Q: The target here is a YhbY family RNA-binding protein from the bacterium Candidatus Stercoripulliclostridium, and the stretch shown may be one domain of it. The binder is a 66-residue minibinder.
Target sequence: MINSRQRSELRAMANGVEAIFQIGKAGVTEALAEELVGALKARELVKITVLRTAEGTMKELMDEVCTMTGADPVSVCGRKLVIYKAPEDRSKAKIKV
Starting binder: PLNLSDDEIWALVKREPIAEVAKDDPAYAAEIAGSPELRAAFIRAFRENGGEFDDEFWWKVNDYLQ

Predicted structure:
Amino acid sequence: MINSRQRSELRAMANGVEAIFQIGKAGVTEALAEELVGALKARELVKITVLRTAEGTMKELMDEVCTMTGADPVSVCGRKLVIYKAPEDRSKAKIKV
Amino acid sequence: PLNLSDDEIWALVKREPIAEVAKDDPAYAAEIAGSPELRAAFIRAFRENGGEFDDEFWWKVNDYLQ
Repeated sequence: MINSRQRSELRAMANGVEAIFQIGKAGVTEALAEELVGALKARELVKITVLRTAEGTMKELMDEVCTMTGADPVSVCGRKLVIYKAPEDRSKAKIKV
Repeated sequence: PLNLSDDEIWALVKREPIAEVAKDDPAYAAEIAGSPELRAAFIRAFRENGGEFDDEFWWKVNDYLQ
């Protein structure tokens, strides 16, 4: 779990992250969660767009995504959510926080 | 206390959170700018969030738009 200093640093990096994942009407599916886990392993910091067709609140969807992927919540801006997961071996971390 | 009008709050909202949205989602930024319903939600969230544009502001905006 990241602390508030780490979260603040990750929020600053989030502006440079391209949102390539979407949550739509189907919500946070197992297939989407598997894709997010793979992306977190590769990139550690991931941005997700919540489409207007998605059901549930943004806060519920952030909680669900983090539960299903093991990621930490980083930020919300508009309809974008940002999540973070450090690698198991921190010596291999791409983002140093 | 700051007794900002709706128009004054809207100027702040355009200058900070809408500009931030435009970096990643210019279509949504344009939608906000053109929607009385979205404008009302942003102004309400600003007042209820004590004038701060943090994550809690966005949670409130998004809740009001449900």
What does the site look like, and how does the starting binder sit on it?

A: The structures and binding effects discussed here are all predicted, not measured, and could be wrong. The site mixes positive charge with a greasy patch. Target helices supply Arg7, Arg11, Asn15, Met58, Lys59 and Met62; strands supply Lys47, Val74, Ser75, Val76, Cys77 and Lys80; loops add Arg52, Thr57, Gly78 and Arg79. On the binder, helix 1 places Asp24 in a salt bridge with target Lys47. Helix 2 rests Tyr28 on Arg79 and pairs Glu31 with Arg52. Helix 4 does the most: Asp55 pairs with Arg7 and Arg11, Trp58 and Trp59 cover the greasy patch, and the side chain of Asn62 hydrogen-bonds to the backbone of Gly78.

Q: Take the first candidate: Asp24→Tyr in helix 1 together with Asn62→Leu in helix 4. What happens?

A: With Asp24→Tyr and Asn62→Leu, the candidate ranks worse, so the starting binder remains the running best. Asp24 had its salt bridge with target Lys47, while Asn62 touched Met58 and held the Gly78 backbone. Neither new side chain gets a reliable predicted placement. A likely reason is that Tyr and Leu carry no charge to answer Lys47 and no polar group to replace the Asn62 bond, respectively, though the pair can't be separated.

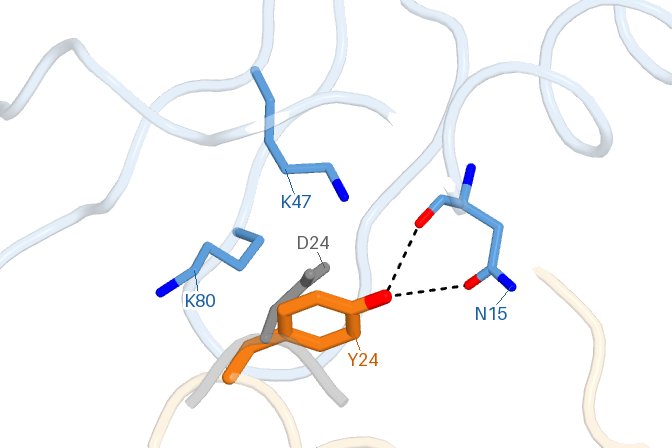
Asp24→Tyr in close-up, with the old side chain in gray, the new one in orange, and target residues Asn15, Lys47 and Lys80 in blue. Dashes in these pictures mark polar contacts in a single prediction; the text counts only contacts that most of the models share.

Q: Now four substitutions on the starting binder: Glu20→Ser in helix 1, Tyr28→Asp in helix 2, and Glu56→Asp and Asp63→Tyr in helix 4. How does that candidate do?

A: Glu20→Ser, Tyr28→Asp, Glu56→Asp and Asp63→Tyr together are expected to hurt, and none is kept. Tyr28 was the only one of the four with a firm contact, lying against target Arg79. Glu20, Glu56 and Asp63 merely grazed their neighbors. The model gives no trustworthy position for any of the replacements. Losing the broad aromatic face of Tyr28 may matter, but the other three changes could contribute just as well.

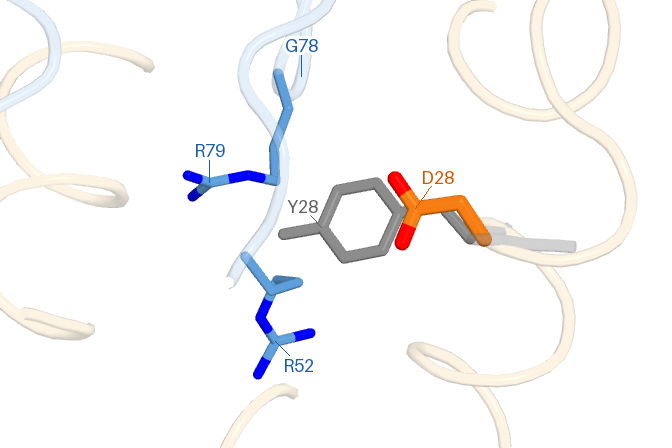
Tyr28→Asp, with the variant laid onto the earlier design's pose, near target residues Arg52, Gly78 and Arg79.

Q: What about Asp55→Glu with Asp63→Val, both in helix 4?

A: Predicted binding is weaker with Asp55→Glu and Asp63→Val, and the running best is unchanged. Asp55 had been paired with target Arg7 and Arg11 while touching Ser75 and Val76; Asp63 only brushed Thr57. In the candidate, neither position is placed with confidence. Glu keeps the negative charge of Asp but is longer, so the extra length may not suit this spot. Asp63→Val is a possible culprit too.

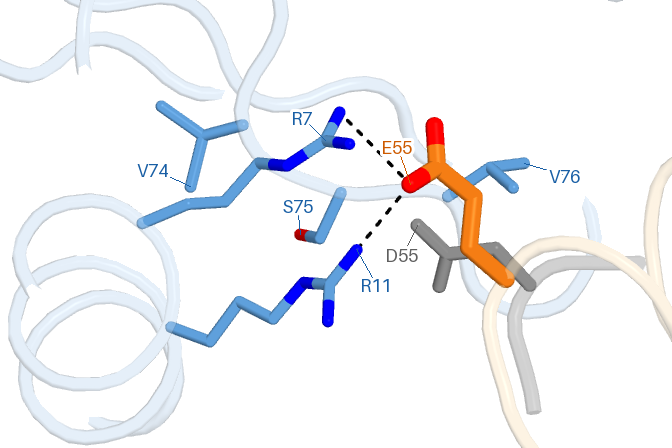
Asp55→Glu in close-up, with target residues Arg7, Arg11, Val74, Ser75 and Val76.

Q: Next is a single substitution on helix 4, Trp59→Tyr. Does it change much?

A: Trp59→Tyr ranks better and becomes part of the running best. Trp59 lay across target Met58, Lys59, Met62, Val76 and Leu81. Tyr59 keeps Met58, Lys59 and Val76 but gives up the other two. Elsewhere, Asp24 gains a contact with Lys80 and Gln66 lets go of Thr57. The contact list doesn't explain the gain, since the direct contacts at this position shrink. One inference is that a smaller aromatic ring with a hydroxyl fits better at this partly charged edge.

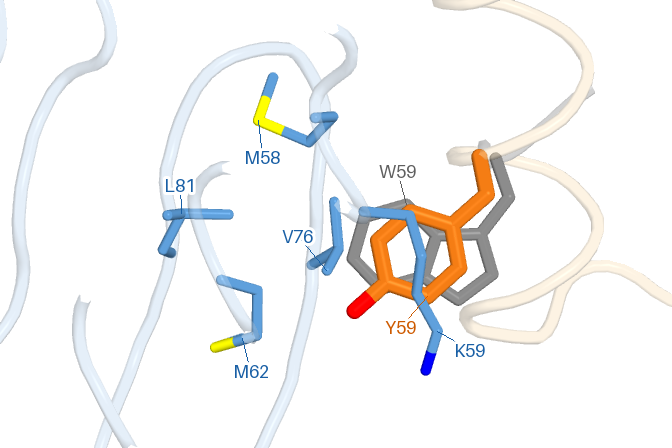
Trp59→Tyr in close-up, with target residues Met58, Lys59, Met62, Val76 and Leu81.

Q: With Tyr59 in place, consider Glu20→Trp in helix 1, Tyr28→His and Glu31→Gln in helix 2, and Trp58→Tyr in helix 4. What is the prediction?

A: Together, Glu20→Trp, Tyr28→His, Glu31→Gln and Trp58→Tyr are predicted to bind far more weakly, and all four are dropped. Before the change, Tyr28 rested on target Gly78 and Arg79, Glu31 formed a salt bridge with Arg52, and Trp58 covered Val76, Cys77 and Gly78. Glu20 made only fleeting contact. Afterward no position is modelled reliably. Gln can't keep the charge pairing with Arg52, which is a plausible part of the loss, but no single change can be blamed.

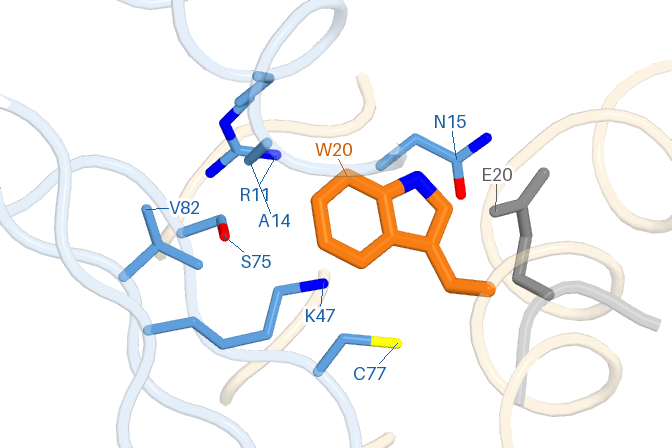
Glu20→Trp in close-up, with target residues Arg11, Ala14, Asn15, Lys47, Ser75, Cys77 and Val82.

Q: Suppose only Val21→Ile is made, on helix 1. It adds just one carbon.

A: Val21→Ile ranks worse, and Val21 stays. It had only a light touch on target Cys77 and Gly78, and Ile21 settles into no lasting contact at all. Tyr28, on the neighboring helix, also loses its hold on Gly78 and Arg79. That loss may account for the result, although the contacts don't show why so small a change would cause it.

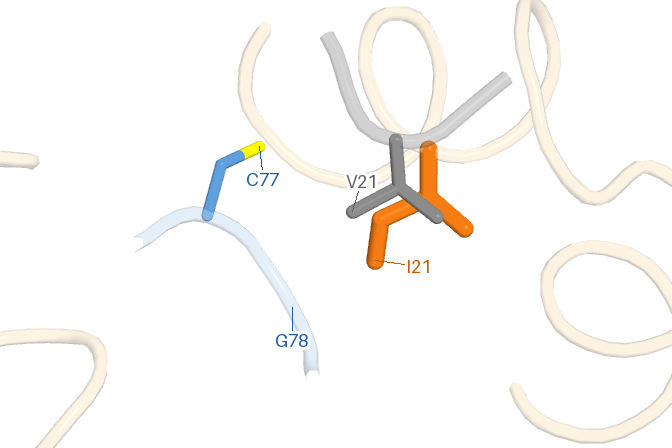
Val21→Ile in close-up, with target residues Cys77 and Gly78.

Q: Then a pair: Leu38→Asn in helix 3 and Asp55→Asn in helix 4. How do they fare?

A: Leu38→Asn and Asp55→Asn give stronger predicted binding, and both join the running best alongside Tyr59. Position 38 has no lasting target contact before or after. At position 55, the salt bridges to target Arg7 and Arg11 disappear. Asn55 instead hydrogen-bonds to Arg11 and to the backbone of Val74 and Val76, still resting on Ser75 and Val76. Tyr28 loses Gly78, and Gln66 loses its bond to the Gly56 backbone. Asn is about the size of Asp and can still hydrogen-bond without a charge, which may suit the exposed strand backbone. Whether Asn38 helps can't be told from this pair.

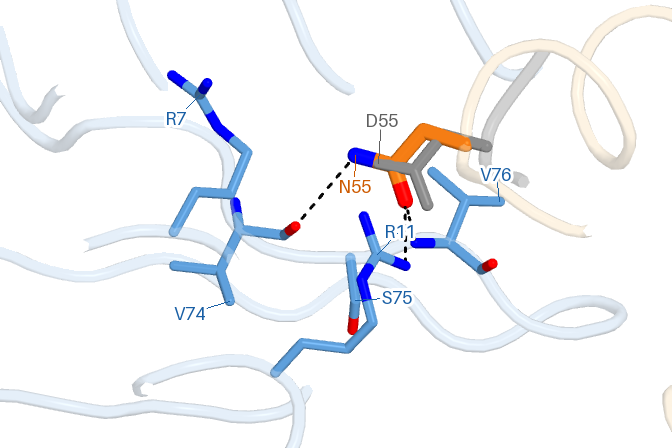
Asp55→Asn in close-up, with target residues Arg7, Arg11, Val74, Ser75 and Val76.

Q: Val21→Ile again, now on this newer background. Is the answer the same?

A: Here Val21→Ile is predicted to bind much more weakly, and Val21 is retained. Yet the contacts look slightly fuller: Ile21 now rests on target Gly78, and Glu20 gains contact with Cys77. Nothing in them explains the large drop. It is a useful warning that an added contact need not mean better predicted binding.

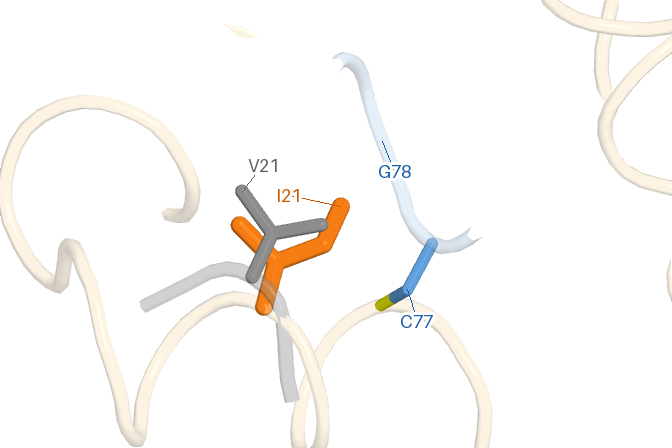
Val21→Ile on the newer background, with target residues Cys77 and Gly78.

Q: What if Val21→Ile comes with Tyr59→Trp, restoring the original residue at position 59?

A: Val21→Ile plus Tyr59→Trp ranks far worse, so Val21 and Tyr59 both stay. Tyr59 had been resting on target Met58, Lys59 and Val76, and Val21 was skimming Cys77 and Gly78. The candidate has no dependable placement for either new side chain. Because Val21→Ile alone already carries a large predicted penalty on this background, the share owed to Trp59 is unclear.

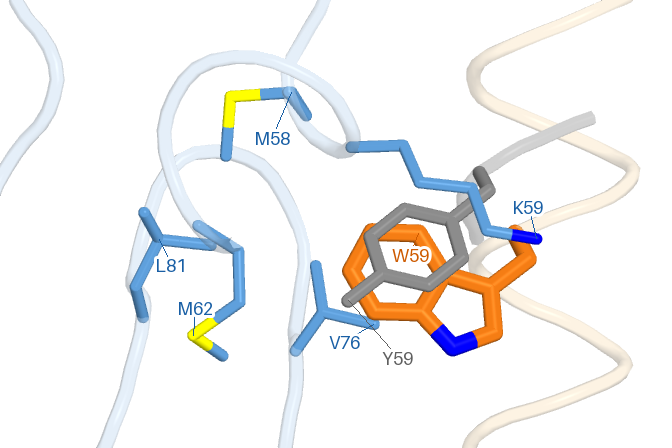
Tyr59→Trp in close-up, with target residues Met58, Lys59, Met62, Val76 and Leu81.

Q: Lys23→Met sits on helix 1 as well. What does removing that positive charge do?

A: Lys23→Met leaves predicted binding about level, and the running best keeps Lys23. Neither side chain holds a lasting contact with the target. Glu20 picks up a contact with target Cys77, with no visible benefit. A position that doesn't engage the target would be expected to have little direct effect.

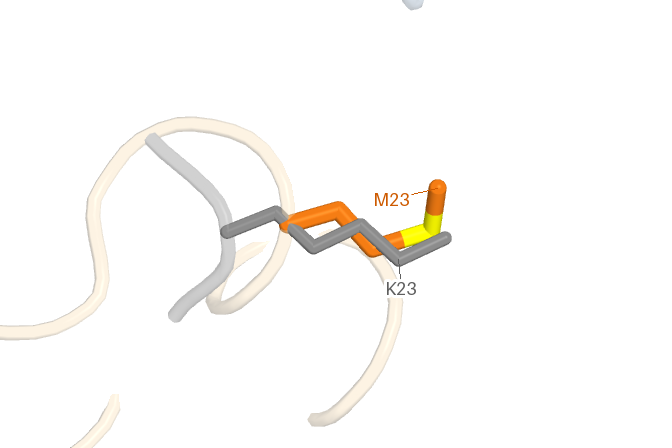
Lys23→Met in close-up, with no target residue close enough to be drawn.

Q: Now a group of four: Val13→Ile, Val21→Ile and Lys23→Met in helix 1, with Trp58→Met in helix 4. Where does that land?

A: Val13→Ile, Val21→Ile, Lys23→Met and Trp58→Met together rank better, and all four are carried forward. Ile21 now rests on target Cys77 and Gly78. Met58 keeps Val76 and Gly78 but lets go of Cys77, which Trp58 had touched. Position 13 stays clear of the target, and Met23 only skims Asn15. Around them, Glu20 gains a salt bridge with Arg11, and Asp24 gains one with Lys80 plus contact with Cys77, while Asn55 loses its bond to Arg11. The new charge pairs may help. Credit belongs to the group, since Val21→Ile alone is predicted to hurt and Lys23→Met alone does nothing clear.

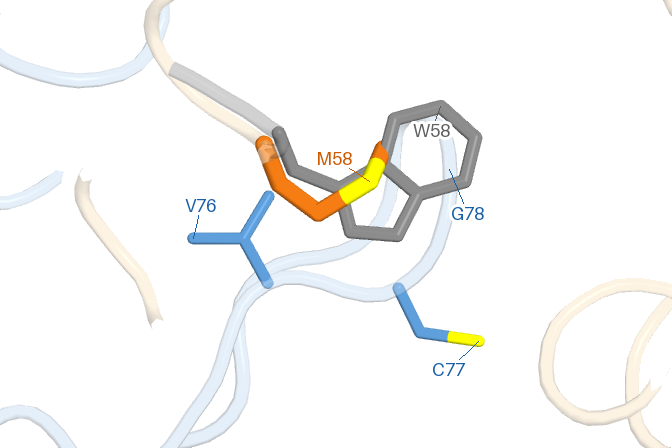
Trp58→Met in close-up, with target residues Val76, Cys77 and Gly78.

Q: On that background, try Leu2→Ser in the leading loop with Glu56→Asn in helix 4.

A: Leu2→Ser and Glu56→Asn make no real difference to the ranking, and neither is adopted. Glu56 now has a salt bridge with target Lys59, which Asn56 gives up. The backbone of Phe53 also loses its hydrogen bond to Arg11. Leu2 touches nothing on the target, and neither does Ser2. The lost charge pair may simply be worth little at this spot.

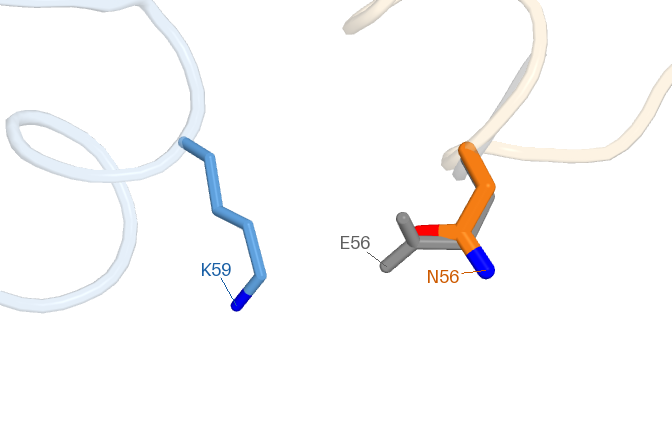
Glu56→Asn, made alongside Leu2→Ser, with target residue Lys59.

Q: And Glu56→Asn by itself?

A: Alone, Glu56→Asn is also predicted to be roughly neutral, and Glu56 stays. The salt bridge with target Lys59 goes, and Asn56 finds no lasting contact in its place. This isolates the point: the charge pair seems dispensable in the prediction, at least when a modest polar residue replaces it.

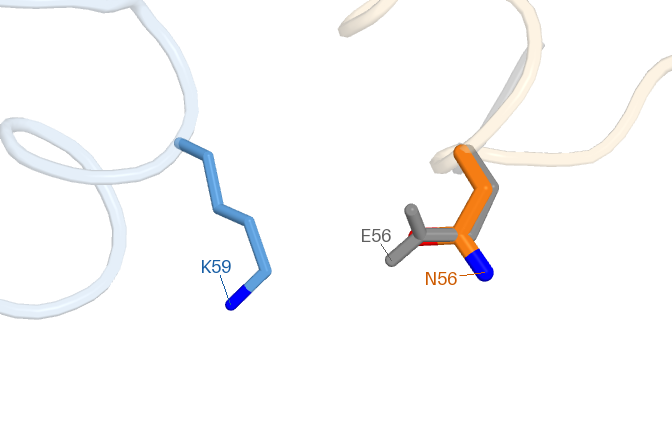
Glu56→Asn as a single substitution, with target residue Lys59.

Q: Would an aromatic residue do at the same position, as in Glu56→Tyr?

A: Glu56→Tyr is expected to hurt badly, and it is rejected. The salt bridge with target Lys59 is gone, and the model can't place Tyr56 with any assurance. Losing the charge is a poor explanation, because Asn loses it too at almost no predicted cost. The bulk of the Tyr ring is the likelier problem.

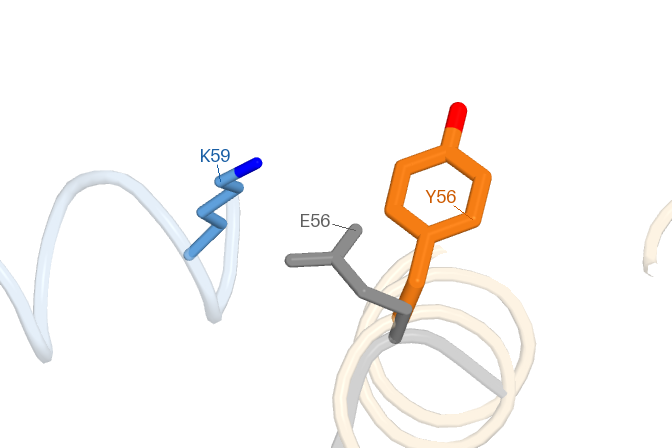
Glu56→Tyr, with the variant laid onto the earlier design's pose, near target residue Lys59.

Q: Next come Asp54→Arg in the loop before helix 4, Asn55→Arg and Glu56→Arg in that helix, and Gln66→Asp at the tail.

A: Asp54→Arg, Asn55→Arg, Glu56→Arg and Gln66→Asp give much weaker predicted binding, and the running best stands. Asn55 had been bonding to the backbone of target Val74 and Val76 and resting on Ser75, while Glu56 paired with Lys59. Asp54 grazed Arg11, and Gln66 grazed Arg79. None of the four replacements is confidently positioned. Three new positive charges beside target Arg7, Arg11 and Lys59 should repel, which is a reasonable inference for the group as a whole.

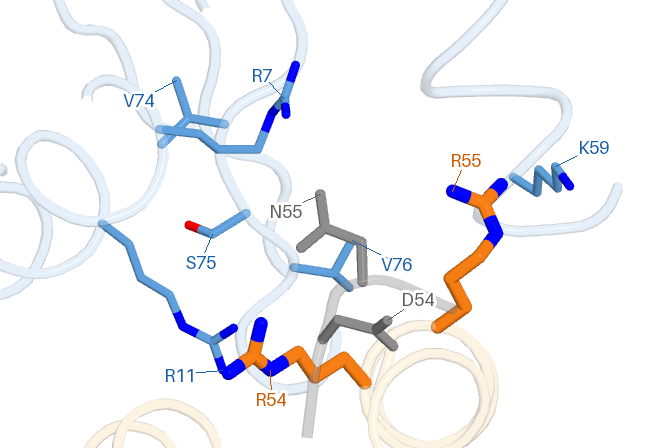
Asn55→Arg and Asp54→Arg, with the variant laid onto the earlier design's pose, near target residues Arg7, Arg11, Lys59, Val74, Ser75 and Val76.

Q: How about Lys14→Gln in helix 1 combined with Glu56→Asn?

A: Lys14→Gln with Glu56→Asn ranks about even with the running best, which is left as it is. Position 14 has no lasting target contact with either residue, and Asn56 again forfeits the salt bridge with target Lys59. That fits the near-neutral prediction for Glu56→Asn alone.

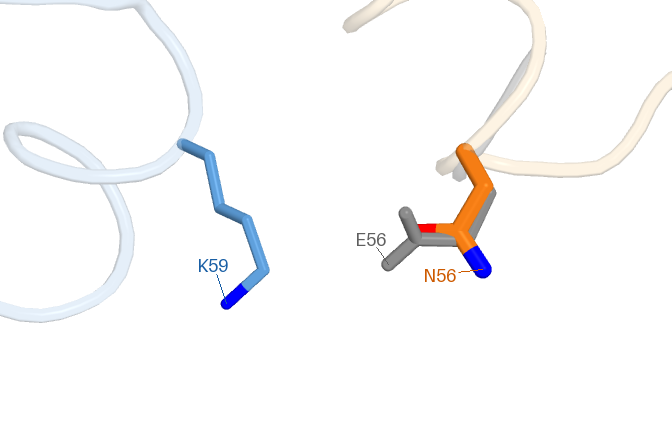
Glu56→Asn, made alongside Lys14→Gln, with target residue Lys59.

Q: And Lys14→Gln without its partner?

A: Lys14→Gln on its own barely shifts the prediction, so Lys14 is kept. Both side chains stay away from the target, which probably explains the lack of effect.

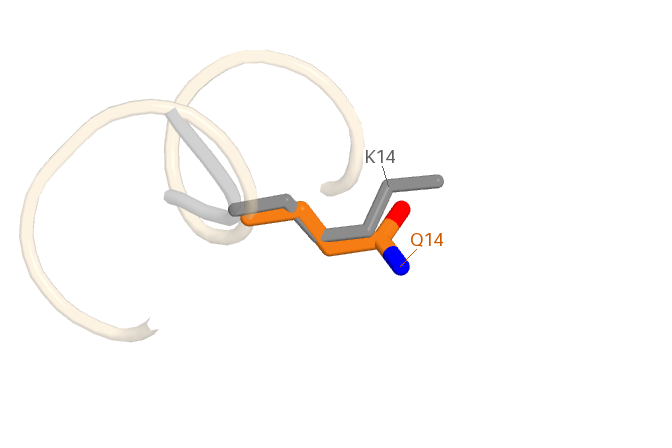
Lys14→Gln in close-up, with no target residue close enough to be drawn.

Q: Leu2→Ser can be asked about alone as well. What does it do?

A: Leu2→Ser is predicted to leave binding much as it was, and Leu2 remains. The loop position meets no target residue before or after, so swapping a greasy side chain for a small polar one has little to act on at the interface.

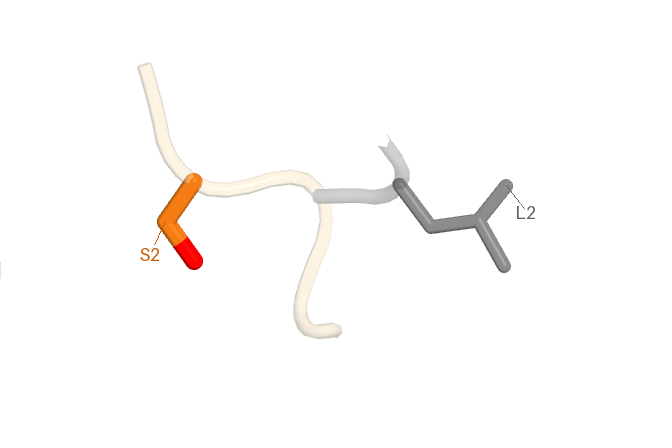
Leu2→Ser, with the old binder laid onto the new pose and no target residue close enough to be drawn.

Q: Which design is the overall best, and how does it compare with the start?

A: The overall best is the running best formed by the group of four, built on the earlier gains. It carries Val13→Ile, Val21→Ile, Lys23→Met, Leu38→Asn, Asp55→Asn, Trp58→Met and Trp59→Tyr, and it ranks far better than the starting binder in the predictions.
Final binder: PLNLSDDEIWALIKREPIAEIAMDDPAYAAEIAGSPENRAAFIRAFRENGGEFDNEFMYKVNDYLQ

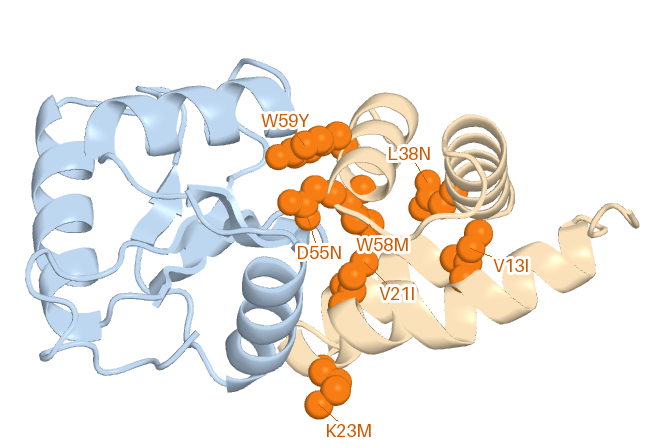
The whole final complex, with the target in pale blue, the binder in pale orange, and the side chains that differ from the start as orange spheres.

Q: So what does this target want from a binder?

A: The predictions favor acids facing the target's positive charges. In the final model, Glu20 pairs with target Arg11, Asp24 with Lys47 and Lys80, and Glu31 with Arg52. Candidates that replace these acids rank worse, though always with other changes aboard. Glu56 also pairs with Lys59, but Asn is tolerated there; bulky Tyr is not.

Position 55 appears to want a short polar side chain that can bond to the strand backbone at Val74 and Val76. Asn is favored, while Glu and Arg appear only in losing groups. Asn62 does a similar job at Gly78 and is best kept. For the greasy patch, Tyr59 is favored over Trp, and Met58 works within its winning group. Tyr28, resting on Gly78 and Arg79, is worth keeping, as both groups that replace it lose.

Ile21 calls for caution: it is predicted to hurt alone, yet belongs to the best design, so its neighbors matter. Positions 2, 14 and 23 offer little leverage by themselves. Above all, the predictions advise against adding positive charge opposite Arg7, Arg11 and Lys59, and against counting contacts as proof of improvement.